# Design review of a nanobody against a DUF4828 protein

The starting design is a 126-residue nanobody that lays its CDR3 loop along a strand of the DUF4828 domain-containing protein from Ligilactobacillus faecis. All structures and binding effects here are computed, and none is measured experimentally.

Target sequence: MKQNGWLNNLSQTLFSHVIKLKKQKAIQVALPSIYIGTWRFTDELSKRKHSLEITPDLHILIDHRELAGQVQILTEKELVFLDGYGYQLRVDAVDGQPISVYDEADNRVYELEHT

Starting design: QVQLQESGGGLVAAGGSLRLSCAASGNISSFQQVGWYRQAPGKERELVASILSEGIASYADSVKGRFTISRDNAKNTVYLAMASLKPEDTAVYYCAAEKGNDVIRLQPPPEDMDYWGQGTQVTVSS

Backbone model:
């Protein structure tokens, strides 16, 4: 009987459509929100702990002080911020979760801990 | 399919104010980004301000503190409030919209925009 094959093919086609729509919608809805939140990181040289906050309007605060500058680029994998001196701060994300921040001004990468 | 119509341009003395409006024929909340651009004679079209569907605004350095972009989804309109106008602000001002993709540039170049209005002239006299 070939009816089972036909039904399976139709179901898989509809499933692929639903997954495409969900992925597209999630990417657009989630993109700025991936990076909104509060994290901690440690400066391994000084052993001091710091906070990183990214606000809903995409302001960046380090230790509760707002950085001069602005976000330039957002993708699923990175947020790129350009500070007032022309240096980049890059937040890297894996699977929708920020995991590290690169500070071009000191050429260092810091691991992020979700708070 | 989508049409953008600018209004509110005109002649104004230096130090004055104007408010530009960009009315959309489609649902403006469906665009990831809407922006204002300007083009002075002999110069390339440049970003003035942009606003995301979420309401996050970005500005060119030359207009920060003087211009404010805002959106009113109920009126399907984006605004540019311009204050402390200077003769160097003289240009044709264009509204543009981007449907978006998985890369958001908060200072989008003109090449990123999908739909353009026809422009409105702003002239600032010295």
């Amino acid at each position: 009987m070939k009816q089972n094959g036909w039904l399976n093919n139709l179901s898989q086609t509809l499933f692929s459509h639903v997954i495409k729509l969900k992925k597209q919608k999630a990417i657009q809805v989630a993109l700025p929100s991936i990076y909104i939140g509060t994290w901690r990181f440690t400066d391994e040289l000084s052993k001091r702990k710091h906070s990183l906050e990214i606000t809903p309007d995409l302001h960046i605060l380090i230790d509760h002080r707002e950085l001069a500058g602005q976000v330039q680029i957002l993708t699923e994998k990175e947020l790129v911020f350009l500070d007032g001196y022309g240096y980049q701060l890059r937040v890297d994300a894996v699977d929708g979760q920020p995991i590290s921040v690169y500070d071009e001004a000191d050429n260092r990468v810091y691991e992020l801990e979700h708070t | 399919q989508v049409q953008l119509q600018e209004s509110g341009g005109g002649l104004v003395a230096a130090g004055g104010s104007l408010r530009l409006s960009c009315a959309a024929s489609g649902n403006i909340s469906s665009f990831q980004q809407v922006g204002w651009y300007r083009q002075a004679p002999g110069k390339e079209r440049e970003l003035v301000a942009s606003i995301l569907s979420e309401g996050i605004a970005s500005y060119a350095d030359s207009v920060k503190g003087r211009f404010t972009i805002s959106r009113d989804n109920a009126k399907n309109t984006v605004y540019l409030a311009m204050a402390s106008l200077k003769p160097e602000d003289t240009a044709v001002y264009y509204c543009a919209a981007e449907k978006g993709n998985d890369v958001i540039r908060l200072q989008p170049p003109p090449e990123d925009m999908d739909y353009w209005g026809q422009g409105t002239q702003v002239t600032v006299s010295s």

Numbering is sequential along each chain and follows no antibody scheme. In CDR3, binder I104 and L106 form backbone hydrogen bonds with target L74 and Q72, respectively, and lie against a largely nonpolar patch that includes target L31, V71 and L74. Binder V103 meets target T75, and binder Q107 hydrogen-bonds to target Q70. In CDR2, binder E54 rests on target P32, and binder I56 on target D57 and L58.

All substitutions are in the binder. Each variant is built on the working design, the best one so far, and compared with it.

## Y59L + G100F

Binder Y59 in CDR2 only grazes target Q70, and G100 in CDR3 has no stable contact. The pair likely favors complex formation and is carried forward. L59 makes no lasting contact, while F100 lies against target Q28. Added aromatic contact is a plausible reason, though neither substitution is tested alone.

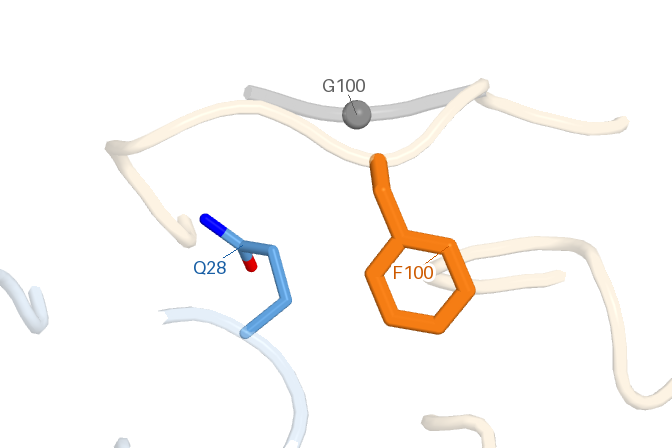
G100F near target Q28, with the old side chain in gray, the new one in orange and target residues in blue. Throughout, dashed lines are the polar contacts of just the one model drawn; the text counts only contacts that most of the models share.

## N101T + R105E

In CDR3, binder N101 makes a backbone hydrogen bond to target Q28, and R105 brushes target Q72 and I73. Computationally, this variant binds favorably compared with the working design, and replaces it. The pose shifts: T101 settles against target K22 and K23, E105 lightly touches target K22, Q72 and I73, and binder Q107 loses its hydrogen bond. Glutamate may suit these lysines better than arginine does, but the gain belongs to the pair.

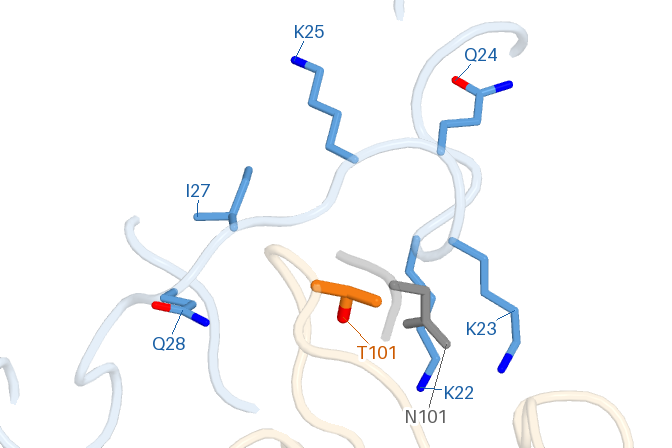
N101T with target K22, K23, Q24 and Q28.

## I28L + A57P + S58T + K99G

None of the original residues, spread over all three CDRs, holds a target contact. The set is predicted to make the binder more potent at binding the target and joins the working design. T58 skims target Q70, and the other three stay clear. Elsewhere, binder F100 and D102 gain hydrogen bonds to the backbone of target A26 and Q24, respectively. Glycine may let CDR3 settle against this loop, though its role is not isolated.

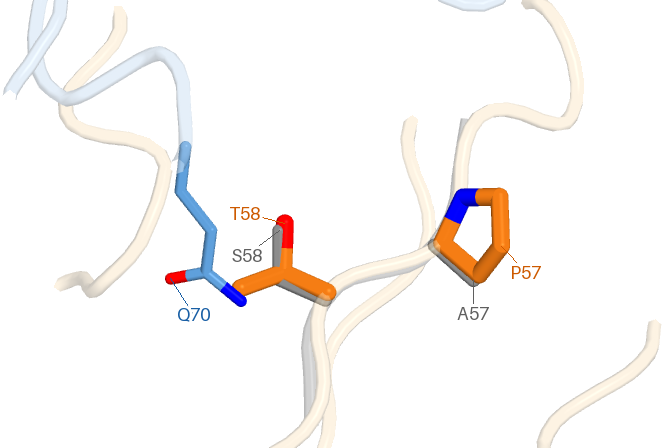
S58T and A57P with target Q70.

## D102N + V103E + L106I + D112E

In CDR3, binder D102 hydrogen-bonds to target Q24, V103 contacts target K23 and T75, L106 covers target V71, Q72 and L74, and D112 forms a salt bridge with target K23. The set likely disfavors complex formation strongly and is dropped. The hydrogen bonds and salt bridge survive, and E103 adds contacts, but I106 loses target L74 and E112 fits less closely against target K23. Poorer packing may contribute, though the contacts hardly explain so large a decline.

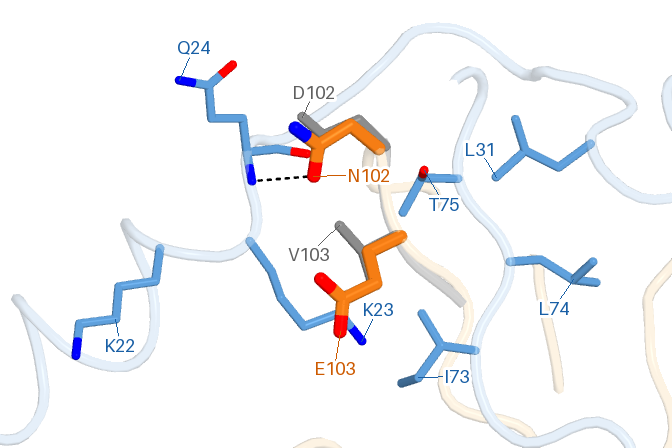
D102N and V103E with target K23, Q24, I73 and T75.

## I56L + L106I

Binder I56 touches target P32, D57 and L58, while L106 lies along the target strand. Computationally, the variant binds very unfavorably compared with the working design, which stands. L56 loses target P32, and I106 again loses target L74. Both swaps preserve size and nonpolar character, so the position of the side-chain branch probably matters at one or both sites.

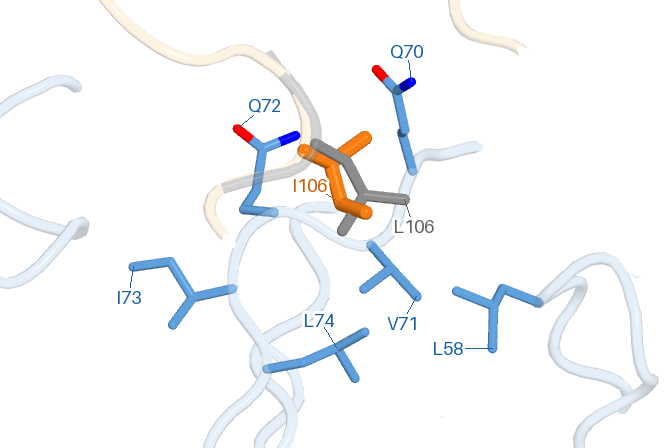
L106I with target L58, V71, Q72 and L74.

## Q32V + T101V

Binder Q32 in CDR1 has no persistent contact, whereas T101 sits against target K23 and Q24. The pair is predicted to render the binder far less potent at binding and is not kept. The complex cannot be modelled reliably, so the new contacts are unknown. Losing threonine's hydroxyl beside a polar loop could matter, as could a change in CDR1.

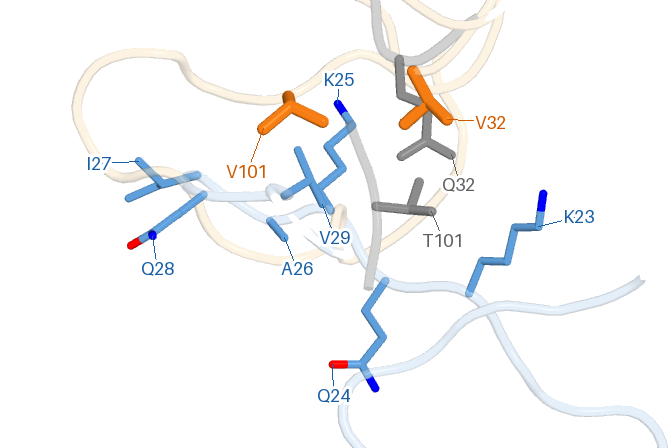
T101V and Q32V laid onto the earlier design's pose, with target K23 through V29.

## L59V + D102E + V103R + D112S

Binder L59 grazes target Q70, D102 bonds to target Q24, and V103 and D112 both contact target K23. The set likely disfavors complex formation and is left behind. E102 leaves target Q24, R103 lies on target I73 and T75, and V59 and S112 make no stable contact. Binder E98 also loses its salt bridge to target K23, although Q107 gains a hydrogen bond to target V71. Removing an acid while adding arginine plausibly loosens the hold on the lysine-rich loop.

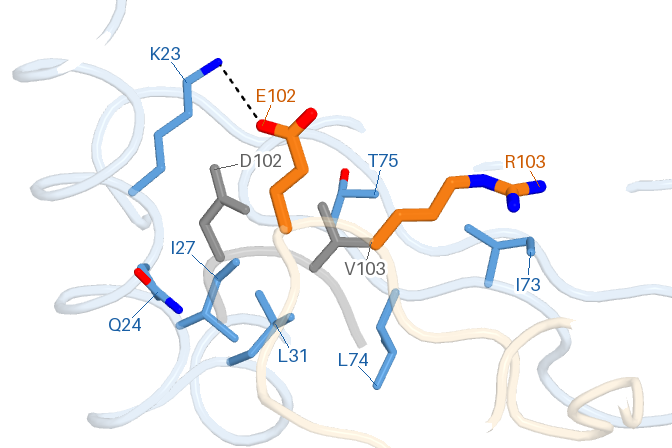
D102E and V103R with target K23, Q24, I73 and T75.

## L52Y + E105Q

Binder L52 in CDR2 just reaches target P32, and E105 rests against target K23. Computationally, the variant binds much less favorably than the working design and is set aside. Y52 presses on target P32, while Q105 only brushes target Q72 and I73. Binder I56 loses target P32 and L106 loses target L74, although D114 gains a salt bridge with target K25. Tyrosine may crowd binder I56, and the lost charge may also cost.

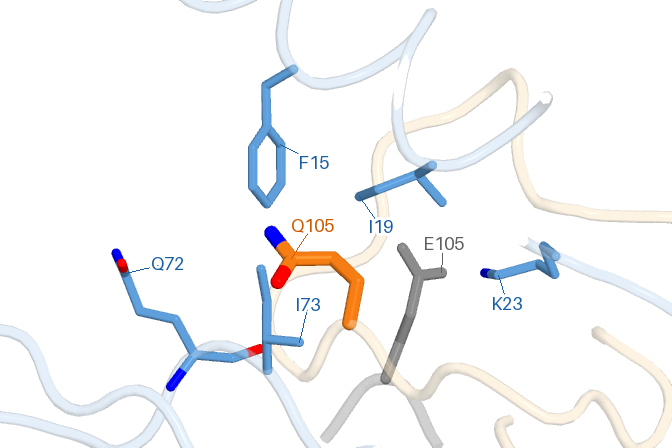
E105Q with target K23, Q72 and I73.

## E54D + I104L

Binder E54 touches target P32, and I104 lies against target L31 and L74. The pair is expected to make the binder far less potent at binding, so the working design stays. No trustworthy placement emerges. Isoleucine's β-branching may support strand pairing better than leucine does, but the shorter acid could also be responsible.

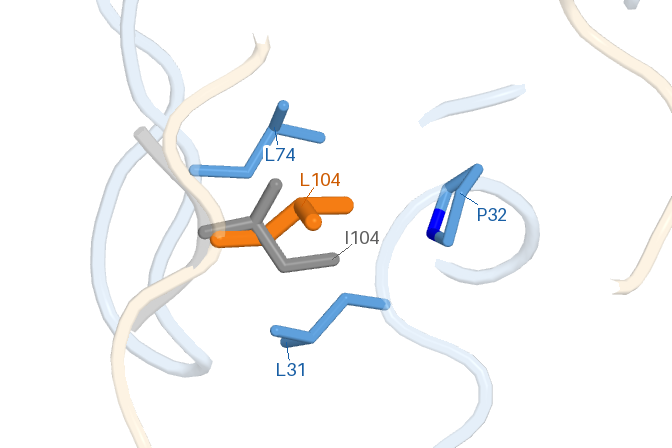
I104L with target L31, P32 and L74.

## E54I + T101S

Binder E54 meets target P32, and T101 meets target K23 and Q24. The pair likely disfavors complex formation by a wide margin and is dropped. I54 retains target P32 while binder I56 loses it, and S101 keeps only target K23. Threonine's methyl group may help it fit the loop, and isoleucine may disturb CDR2 packing.

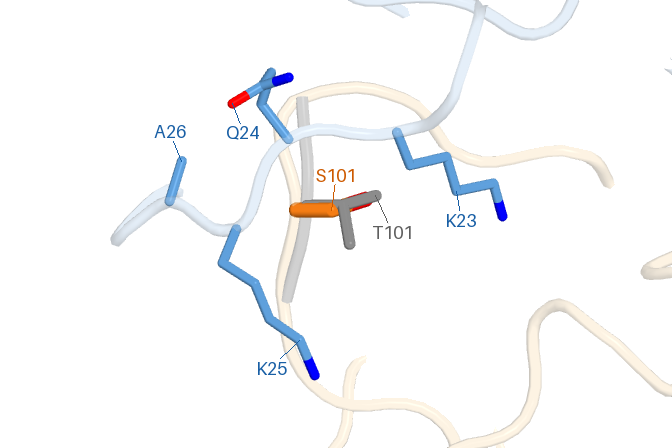
T101S with target K23 through A26, the old binder laid onto the new pose.

## E54D + L106F

Binder E54 rests on target P32, and L106 on target V71, Q72 and L74. Computationally, the variant binds unfavorably compared with the working design and is not adopted. D54 scarcely reaches target P32, while F106 adds target L58 and I73. Binder I104 moves from target L31 to A30 and P32, and F100 loses its bond to target A26. The larger ring may shift CDR3, offsetting its extra contacts.

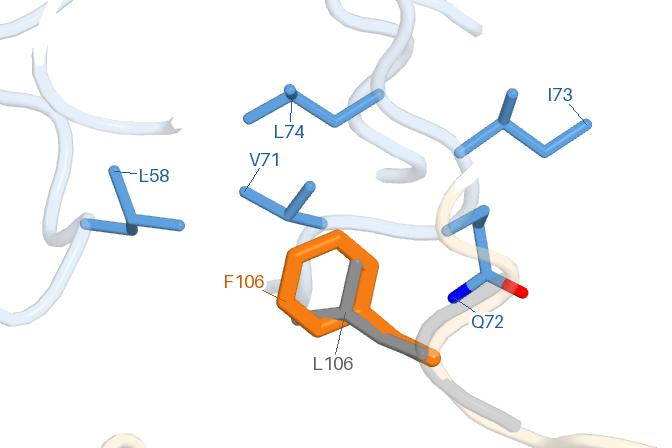
L106F with target L58 and V71 through L74.

## E98D + E105Q

Both CDR3 glutamates engage target K23, E98 through a salt bridge and E105 through packing. The pair is predicted to render the binder less potent at binding and is discarded. Neither replacement holds the lysine, and the backbone pairing with target Q24 and A26 is lost. Shortening one acid and neutralizing the other probably weakens the loop's anchoring.

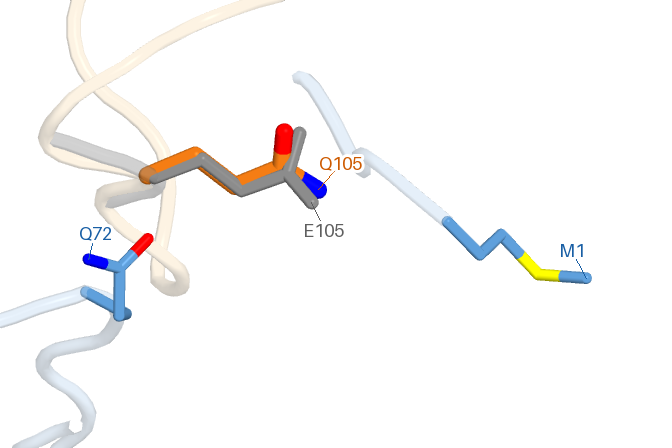
E105Q with target M1 and Q72, the old binder laid onto the new pose.

## E105Q + L106P

Binder E105 contacts target K23, and L106 pairs with the backbone of target Q72. These substitutions likely disfavor complex formation heavily and are not kept. The modelled arrangement is too uncertain to assign contacts. Proline lacks a backbone NH and fits strands poorly, so it may disrupt the pairing, with E105Q possibly adding to the loss.

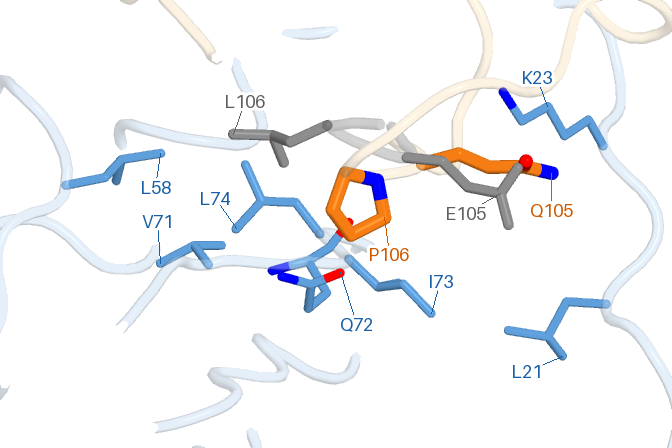
L106P and E105Q laid onto the earlier design's pose, with target K23, V71, Q72 and L74.

## L59Y + F100Q + I104F + E105D

Binder L59 skims target Q70, F100 engages target A26 and V29, I104 covers target L31 and L74, and E105 touches target K23. Computationally, the variant binds far less favorably than the working design, which remains. Its position on the target is unresolved. Three CDR3 contact residues change at once, so no single cause can be assigned.

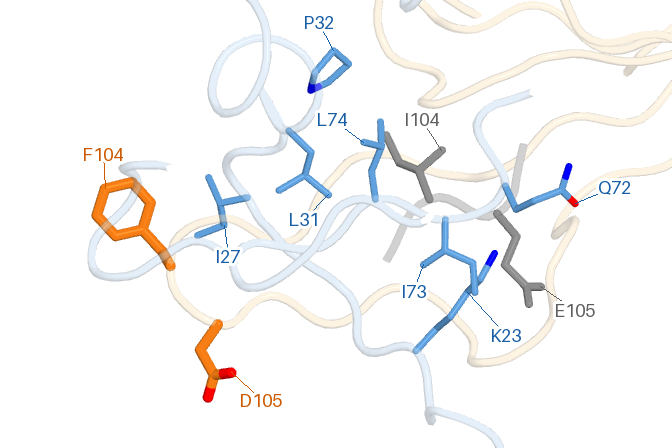
I104F and E105D laid onto the earlier design's pose, with target K23, L31 and L74.

## E54F + Q107S

Binder E54 lies on target P32, and Q107 lightly touches target Q70 and Q72. The pair is predicted to make the binder much less potent at binding and is dropped. F54 covers target L31 and P32, S107 grazes target Q70, and binder I56 again loses target P32. The ring may gain its contact at that neighbor's expense, though this is a thin explanation for a large effect.

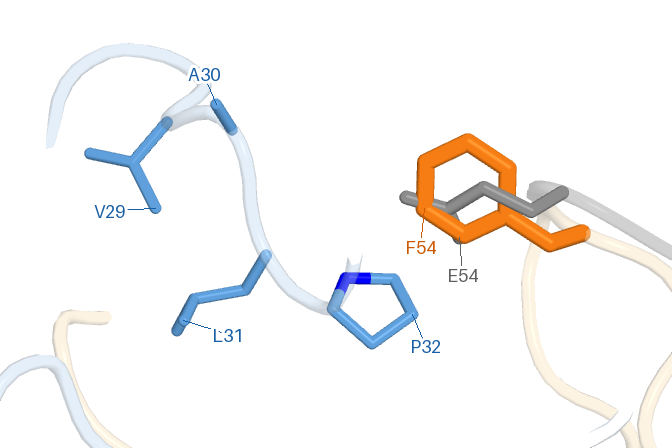
E54F with target V29 through P32.

## E98A + T101N

Binder E98 forms a salt bridge with target K23, and T101 contacts target K23 and Q24. The pair likely disfavors complex formation strongly, leaving the working design unchanged. A98 has no lasting contact, N101 only brushes target L31, and the hydrogen bonds to target Q24 and A26 disappear. Removing the charge and the threonine together appears to release the target loop.

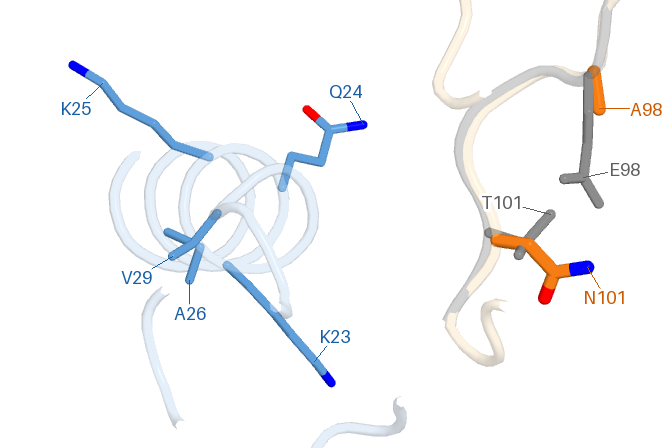
T101N and E98A with target K23, Q24 and A26.

## The resulting design

The best design overall carries I28L + A57P + S58T + Y59L + K99G + G100F + N101T + R105E. It is predicted to bind far better than the starting design, and its interface is modelled with confidence.

Final design: QVQLQESGGGLVAAGGSLRLSCAASGNLSSFQQVGWYRQAPGKERELVASILSEGIPTLADSVKGRFTISRDNAKNTVYLAMASLKPEDTAVYYCAAEGFTDVIELQPPPEDMDYWGQGTQVTVSS

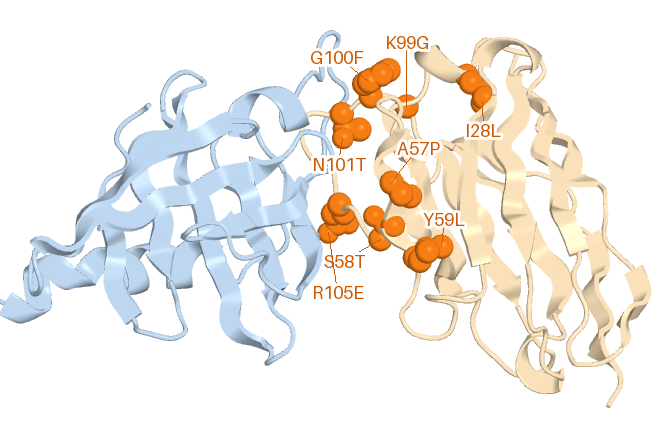
The whole final complex, with the target in pale blue, the binder in pale orange and side chains that differ from the start as orange spheres.

## What the target wants from a binder

Every variant combines substitutions, so preferences at single positions are inferences. Along the target strand, the predictions favor backbone pairing with Q72 and L74, supported by aliphatic side chains of particular shapes: isoleucine at binder position 104 and leucine at 106.

At the target's lysine-rich loop, they favor an acidic CDR3. Binder E98 and D112 form salt bridges with target K23, while binder T101, V103 and E105 surround it. Binder F100 and D102 pair with the backbone of target A26 and Q24, and the phenylalanine also covers target V29. In CDR2, the favored arrangement keeps both binder E54 and I56 on target P32.

The predictions argue against shortening or neutralizing the acids around target K23, replacing binder T101, putting proline in the paired segment, or introducing bulky nonpolar residues at binder positions 52 and 54. Even leucine and isoleucine swaps at the interface deserve caution, since every variant containing one is predicted to bind far worse.